Substitutions in a minibinder against an AHH domain-containing protein

The target was an AHH domain-containing protein from Sphingomonas lacunae.

Target sequence: MVRRASRGPDVIAPAKTGYQHHHLLPLALARRAQIAQFLASLGPVGFRLTDRQANCLWLPAEERLAWRTGSALHRGPHPRYTEVVAARVERIRSGGQGLSASQRELLALRRLCRLQRVLAHILSGAGPRLVQLNRRDPLRLFQDYSQLDAAIGALHGVNLPVSADG

Starting binder: MSEELRRLIREAARILGLSEEVAEAVERYLEENGPPDEENRERAAERLIEDARRIDEVDPKVLFLGVARALRR

Modelled complex:
Amino acid sequence: MVRRASRGPDVIAPAKTGYQHHHLLPLALARRAQIAQFLASLGPVGFRLTDRQANCLWLPAEERLAWRTGSALHRGPHPRYTEVVAARVERIRSGGQGLSASQRELLALRRLCRLQRVLAHILSGAGPRLVQLNRRDPLRLFQDYSQLDAAIGALHGVNLPVSADG
Amino acid sequence: MSEELRRLIREAARILGLSEEVAEAVERYLEENGPPDEENRERAAERLIEDARRIDEVDPKVLFLGVARALRR
Repeated sequence: MVRRASRGPDVIAPAKTGYQHHHLLPLALARRAQIAQFLASLGPVGFRLTDRQANCLWLPAEERLAWRTGSALHRGPHPRYTEVVAARVERIRSGGQGLSASQRELLALRRLCRLQRVLAHILSGAGPRLVQLNRRDPLRLFQDYSQLDAAIGALHGVNLPVSADG
Repeated sequence: MSEELRRLIREAARILGLSEEVAEAVERYLEENGPPDEENRERAAERLIEDARRIDEVDPKVLFLGVARALRR
């Protein structure tokens, strides 16, 4: 579980009418022992699932509002979303074979931040269609997960694409 | 800022596969906003983590976190 209560009385911004506060990397990931250990190991460098600026997004909980804003609809449990995200976090955790522990940790940080940014982008309405988080496969934007994975995968290996200078 | 901090920034950028432009942007940010107090590495790391929270761009954000990690070892 996370290090402290996720709901302090006055720490969280006021509720937004018709919206729910969504964790991009769901708190439920901490129920998976290997992922929980991995994420806890990143706490000292400031990476936490409870970081509202990095890991939270206000999403509409009403269909009319989601349609009007183009943002993803968030109302109720989203187990398939969580499963897809967990698979990516697990791949990030286990990746970087052949690298030193320091290198693996830094690359994992980058990939986790990239995953958060990609999810925020998709859920804020930048994708090709309106996302409903509680539907069967909300992150499958086309025929597969290739767009999500490409955004993450470009940062997974030591062969970084256009942004690598070396 | 010190040559040690510049080396930490460049080494973290190298490990992360980040461009020289990203490293230069982070150096410029720290010069303009005051580099952290390197005599207290824990406080310096905390300052860099706090700066990272205000950065939306992934690559410079992660570079701040990587340098903070290097300061703490």

All structures and binding outcomes here were predicted by computer, not measured.

1. The binder was altered by two substitutions, arginine 53 to lysine and aspartate 56 to tryptophan. Arg53 had sat near the like-charged target Arg48, and Asp56 had made a backbone hydrogen bond to target Arg117. The predicted grip loosened greatly, with no reliable pose. Lysine kept the positive charge and tryptophan put a bulky ring in a loop, but their effects could not be separated.

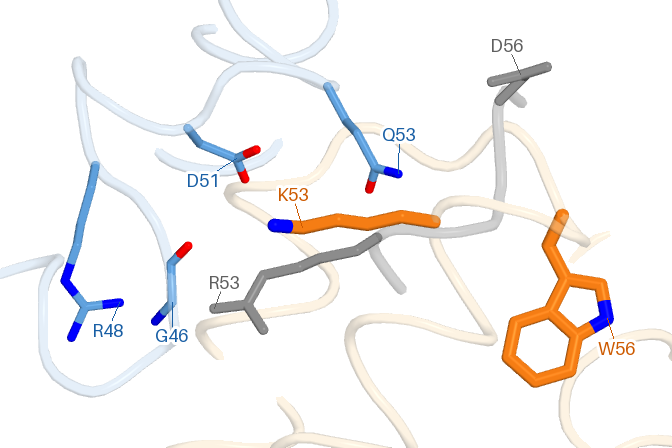
Lys53 and Trp56 laid onto the earlier pose near target Arg48 and Asp51, with old side chains gray, new ones orange and target residues blue. Throughout, dashed lines are the polar contacts of just the one model drawn; the text follows the consensus of the predictions, so the two can differ.

2. Phenylalanine 64 to valine changed a position in the binder's fourth helix that had no steady target contact. Predicted affinity came out far behind the starting design, and the binder could not be placed with confidence. The ring may have supported the binder's own core.

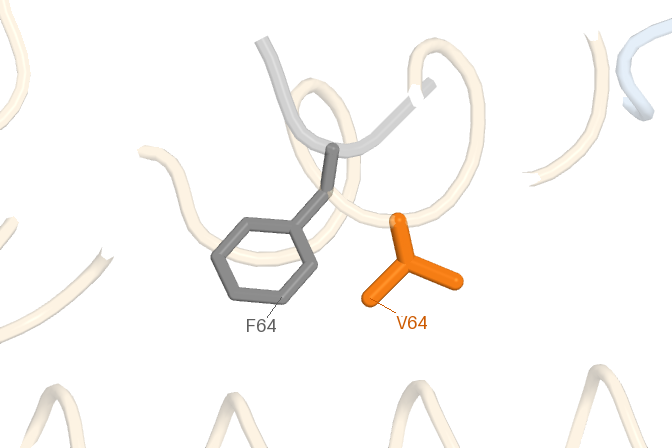
Phenylalanine 64 to valine, with no target residue close enough to draw.

3. This variant combined leucine 16 to valine, aspartate 59 to asparagine and leucine 65 to glutamine. Leu16 had packed against target Leu106 and Arg110, Asp59 had formed a salt bridge with that arginine, and Leu65 had grazed target Val45 and Leu109. The binder was predicted to bind much more loosely, without a dependable pose. Lost charge or poorer nonpolar packing could each have contributed.

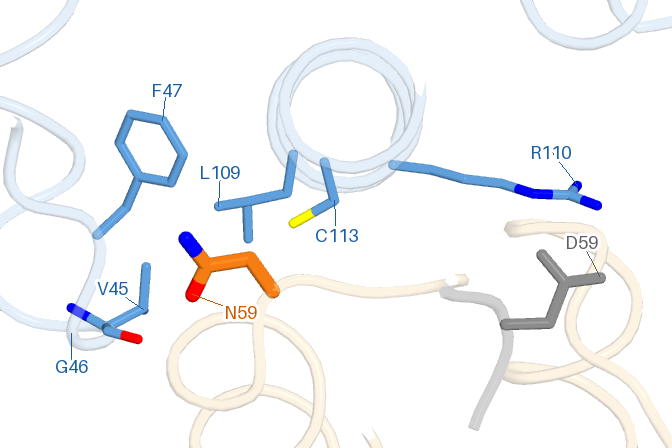
Aspartate 59 to asparagine on the earlier pose, with target Leu109, Arg110 and Cys113.

4. Valine 22 to isoleucine lay in the binder's second helix, with no consistent target contact. It was a probable improvement and became the best design so far. Ile22 made no steady contact either, so the interface did not explain the gain; the extra methyl group perhaps filled space within the binder.

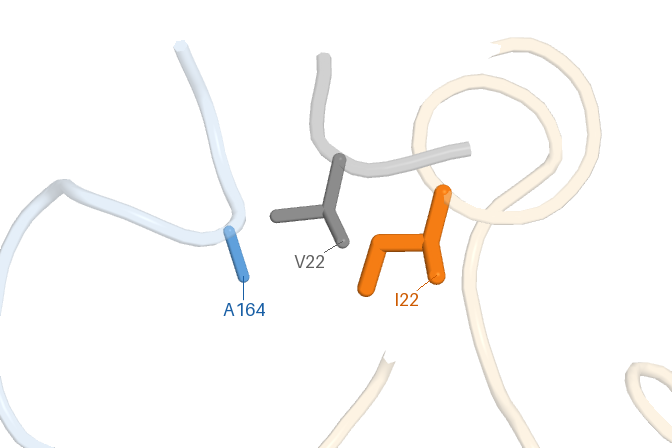
Valine 22 to isoleucine, with target Ala164.

5. The binder was next altered by valine 62 to serine, where the valine had rested against target Leu109, Arg110 and Cys113. Its computed grip weakened sharply, and no trustworthy pose emerged. A small polar side chain was probably a poor cover for this largely nonpolar stretch of target helix.

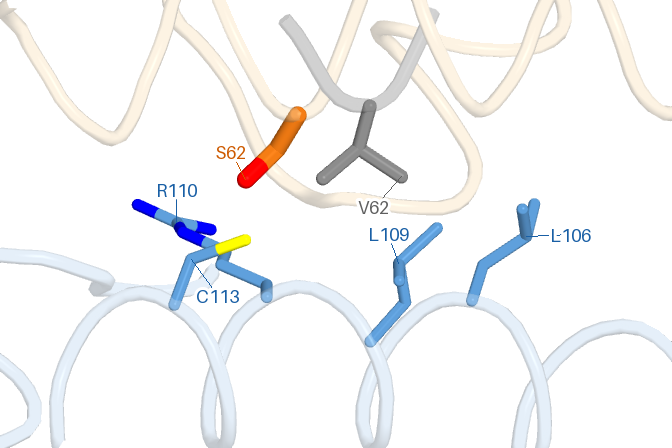
Valine 62 to serine, with target Leu106, Leu109, Arg110 and Cys113.

6. Leucine 16 to asparagine was paired with arginine 72 to isoleucine. Leu16 had touched target Leu106 and hydrogen-bonded through its backbone to target Arg110, while Arg72 had bonded to the backbone of target Pro44. Modelled affinity fell far behind the best design so far, with the pose unresolved. A polar amide beside the target's leucine was a plausible cause, though not tested alone.

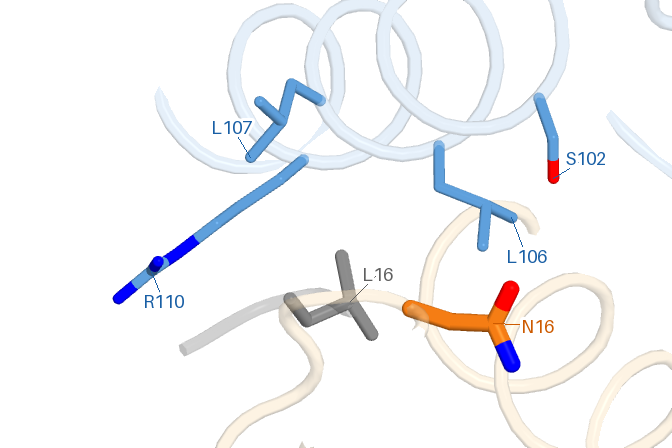
Leucine 16 to asparagine on the earlier pose, with target Leu106 and Arg110.

7. Isoleucine 15 to valine trimmed a side chain that had packed against target Gln103 and Leu106. The binder was expected to bind far more loosely. Val15 still reached the glutamine but no longer the leucine, suggesting that one methyl group's worth of reach mattered here.

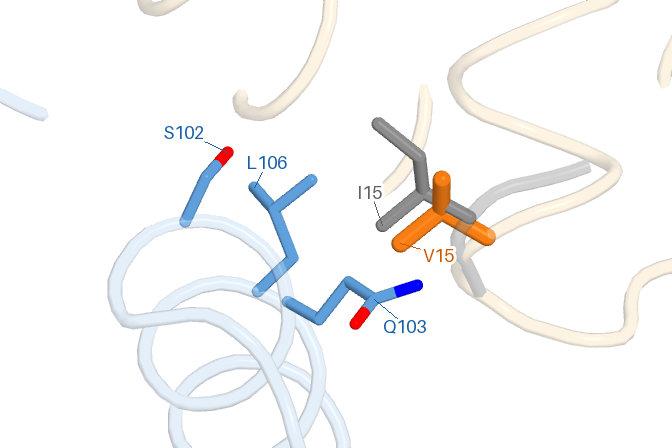
Isoleucine 15 to valine, with target Ser102, Gln103 and Leu106.

8. Arginine 53 to tyrosine replaced a residue that, in the best design so far, formed a salt bridge with target Asp51. This was a probable severe impairment, leaving no convincing pose. Tyrosine could not supply the charge, and its rigid ring may have fitted poorly where the flexible arginine had lain.

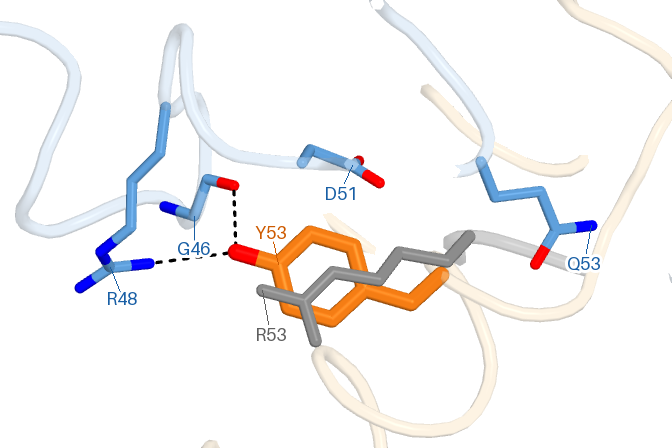
Arginine 53 to tyrosine, with target Arg48, Asp51 and Gln53.

9. The binder received glutamate 21 to methionine and isoleucine 49 to valine. Glu21 had no regular target partner, whereas Ile49 had lain against target Val45 and Gly46. The predicted grip was much loosened. Neither new residue held a steady contact, and the binder's Ile15 lost target Leu106. Shortening position 49 may have unseated the binder, although the methionine could also have contributed.

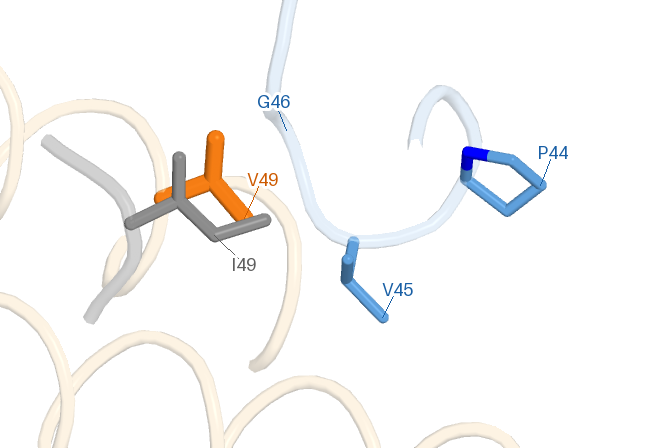
Isoleucine 49 to valine, with target Pro44, Val45 and Gly46.

10. Isoleucine 15 to serine, arginine 53 to histidine and arginine 72 to valine came together. The old residues had engaged target Gln103 and Leu106, Asp51, and the Pro44 backbone, respectively. Computed affinity came out far behind, and the binder's placement was uncertain. This fitted the earlier sensitivity of positions 15 and 53, without singling out either.

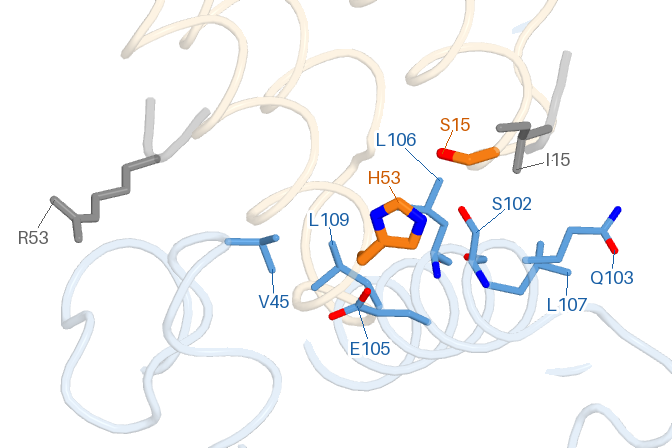
Ser15 and His53 on the earlier pose, with target Val45, Gln103 and Leu106.

11. Isoleucine 15 to glutamine was combined with valine 58 to phenylalanine. Ile15 had covered target Gln103 and Leu106, and Val58 had nestled against target Cys113, Arg114 and Arg117. Binding was predicted to be much looser, with no credible pose. Glutamine may have been too polar for its site, or phenylalanine too large.

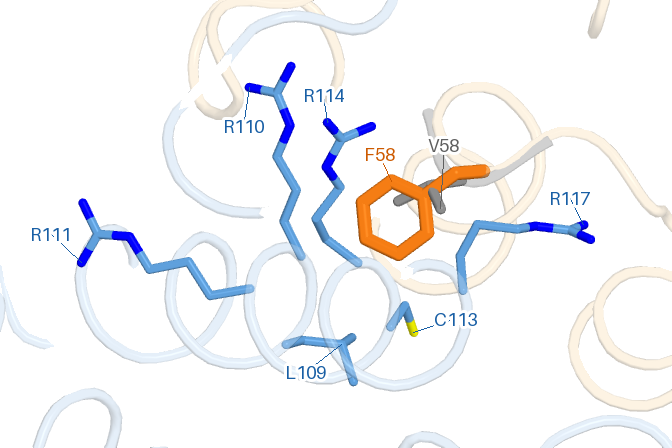
Valine 58 to phenylalanine on the earlier pose, with target Cys113, Arg114 and Arg117.

12. Arginine 54 to glutamate accompanied proline 60 to isoleucine. Arg54 had been close to the like-charged target Arg7, and Pro60 had lacked a steady contact. The pair was a probable improvement and became the best design so far. Glu54 packed against target Arg4, made a backbone-to-backbone hydrogen bond with target Ala5 and hydrogen-bonded to target Gln53, while Ile60 met target Val2. The binder's Tyr29 gained a hydrogen bond to target Arg4, though its Asp56 lost a salt bridge with target Arg117. Relieved repulsion and new nonpolar contact probably helped secure the target's N-terminal segment, in unknown shares.

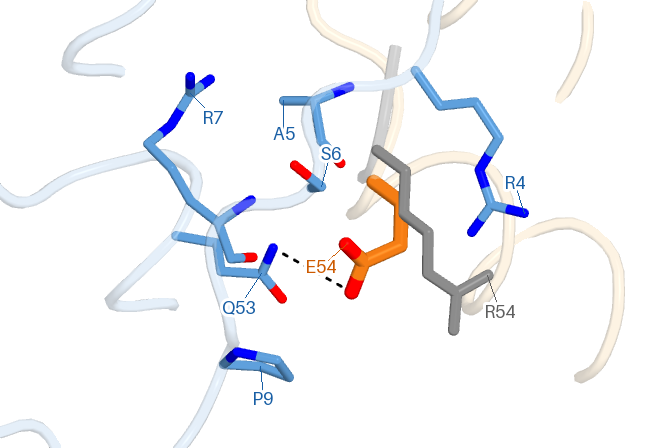
Arginine 54 to glutamate, with target Arg4, Ala5, Arg7 and Gln53.

13. The binder was altered by alanine 25 to lysine, isoleucine 49 to alanine and arginine 72 to tyrosine. Ala25 had brushed target Val2, Ile49 had packed against target Val45, and Arg72 had bonded to the backbone of target Pro44. The modelled grip slackened greatly, and no firm pose was found. Shrinking position 49 was again a suspect, as was a lysine near the target's arginine-rich N-terminus.

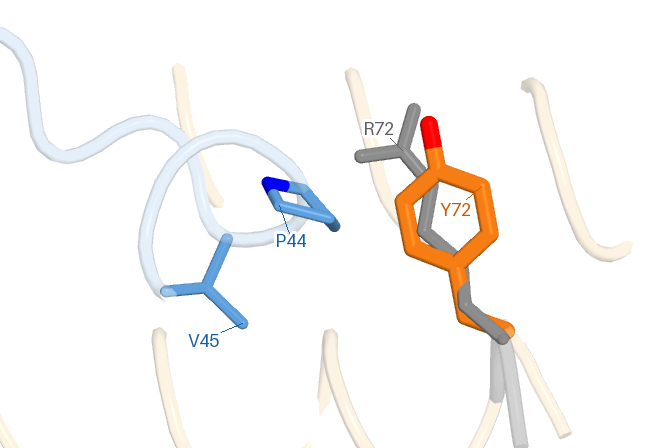
Arginine 72 to tyrosine on the earlier pose, with target Pro44 and Val45.

14. This variant carried leucine 18 to aspartate, glutamate 46 to arginine and arginine 72 to isoleucine. Leu18 had only skimmed target Arg110, Glu46 had no steady partner, and Arg72 had hydrogen-bonded to the backbone of target Pro44. Predicted affinity came out ahead, making this the best design so far. Asp18 formed a salt bridge with target Arg110, Ile72 packed against the proline, and Arg46 made no steady contact. The binder's Asp59 gave up its bridge to target Arg110, and its Val62 lost target Leu109. Both new contacts were chemically well matched, but neither was isolated. That Ile72 was tolerated here also pointed to Asn16 as the likelier problem in variant 6.

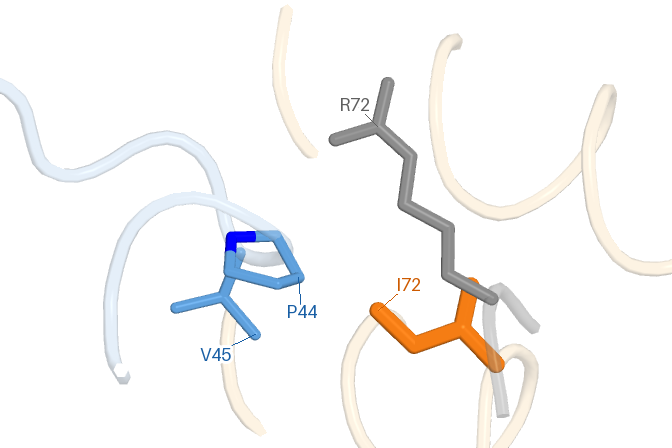
Arginine 72 to isoleucine, with target Pro44 and Val45.

15. Isoleucine 72 to alanine cut back the side chain resting on target Pro44. The binder was predicted to bind more loosely. Ala72 made no steady contact, and the neighboring Arg73 lost its salt bridge with target Glu105. Contacts gained by the binder's Asp56 and Val58 with target Arg117, and by its Glu57 with target Arg3, apparently did not compensate. A larger side chain probably helped hold this end of the helix in place.

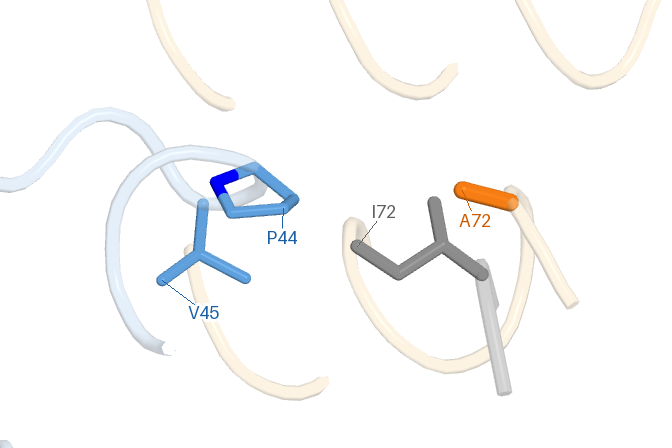
Isoleucine 72 to alanine, with target Pro44 and Val45.

16. Glutamate 54 to leucine was paired with aspartate 59 to glutamate. Glu54 had contacted target Arg4 and the backbone of target Ala5, and Asp59 was by now bridging to target Arg114. The result was a probable wash, and the variant was not carried forward. The new residues kept those contacts, while the binder's Glu57 picked up target Arg3 and its Val62 regained target Leu109. Position 54 therefore seemed not to need a negative charge; removing arginine may have mattered more.

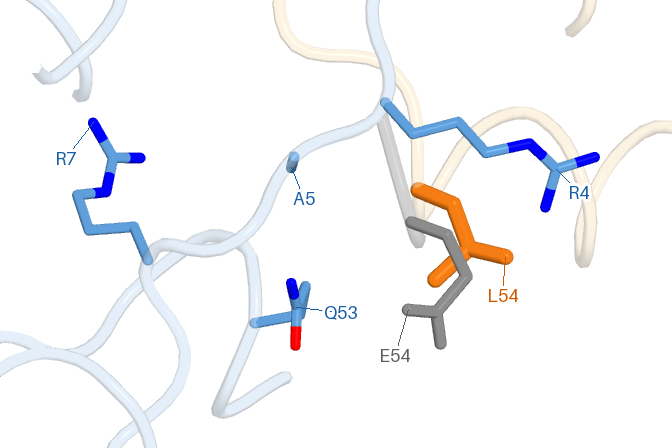
Glutamate 54 to leucine, with target Arg4, Ala5, Arg7 and Gln53.

17. The binder was altered by leucine 16 to serine, glycine 66 to glutamate and isoleucine 72 to arginine. Leu16 had contacted target Leu106 and Arg110, Gly66 had lightly touched the same leucine, and Ile72 had covered target Pro44. The predicted grip was far looser, with no reliable pose. Earlier designs had accommodated Arg72, so the likelier cause was putting polar or charged groups beside target Leu106.

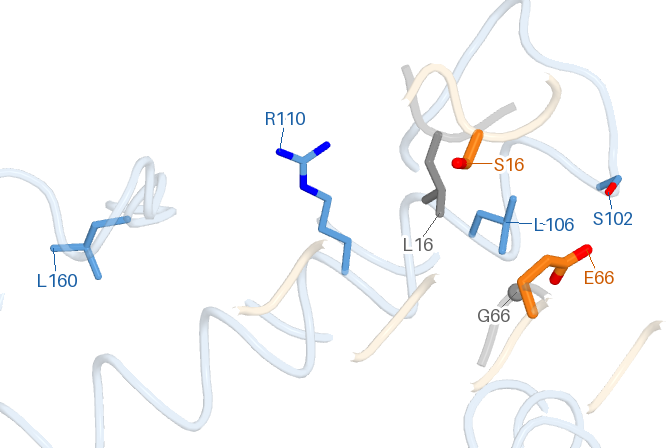
Ser16 and Glu66, with target Ser102, Leu106 and Arg110.

The best design overall was variant 14, predicted to bind far better than the start and with a confidently modelled interface. It carried Ile22 from variant 4, Glu54 and Ile60 from variant 12, and its own Asp18, Arg46 and Ile72.

Final binder: MSEELRRLIREAARILGDSEEIAEAVERYLEENGPPDEENRERAARRLIEDAREIDEVDIKVLFLGVARALIR

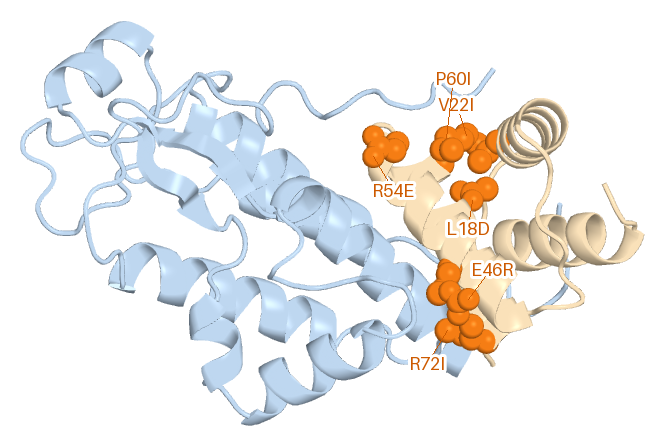
The final complex, with the target pale blue, the binder pale orange and side chains differing from the start as orange spheres.

The predictions favored nonpolar cover for the target helix running from Ser102 to Arg117, supplied by binder Ile15 and Leu16 at target Leu106, Leu65 at target Leu109, and Val58 and Val62 around target Cys113. Binder Ile49 and Ile72 covered target Val45 and Pro44, while Tyr29, Ile55 and Ile60 met target Val2.

Around this packing, the favored design matched charges: binder Asp18 to target Arg110, an acid at 59 to target Arg114, Arg53 to target Asp51, and Arg69 and Arg73 to target Glu105. Binder Arg69 also packed between target Val45 and Leu106, but was never varied. Position 54 accepted glutamate or leucine against the target's N-terminal segment.

The predictions argued against shortening binder Ile15 or Ile72, making Val62 polar, swapping Arg53 for tyrosine, or shrinking Phe64 despite its lack of steady target contact. Less certainly, because the substitutions came in combination, they disfavored smaller residues at binder positions 16 and 49, polar groups beside target Leu106, and positive charge facing target Arg7.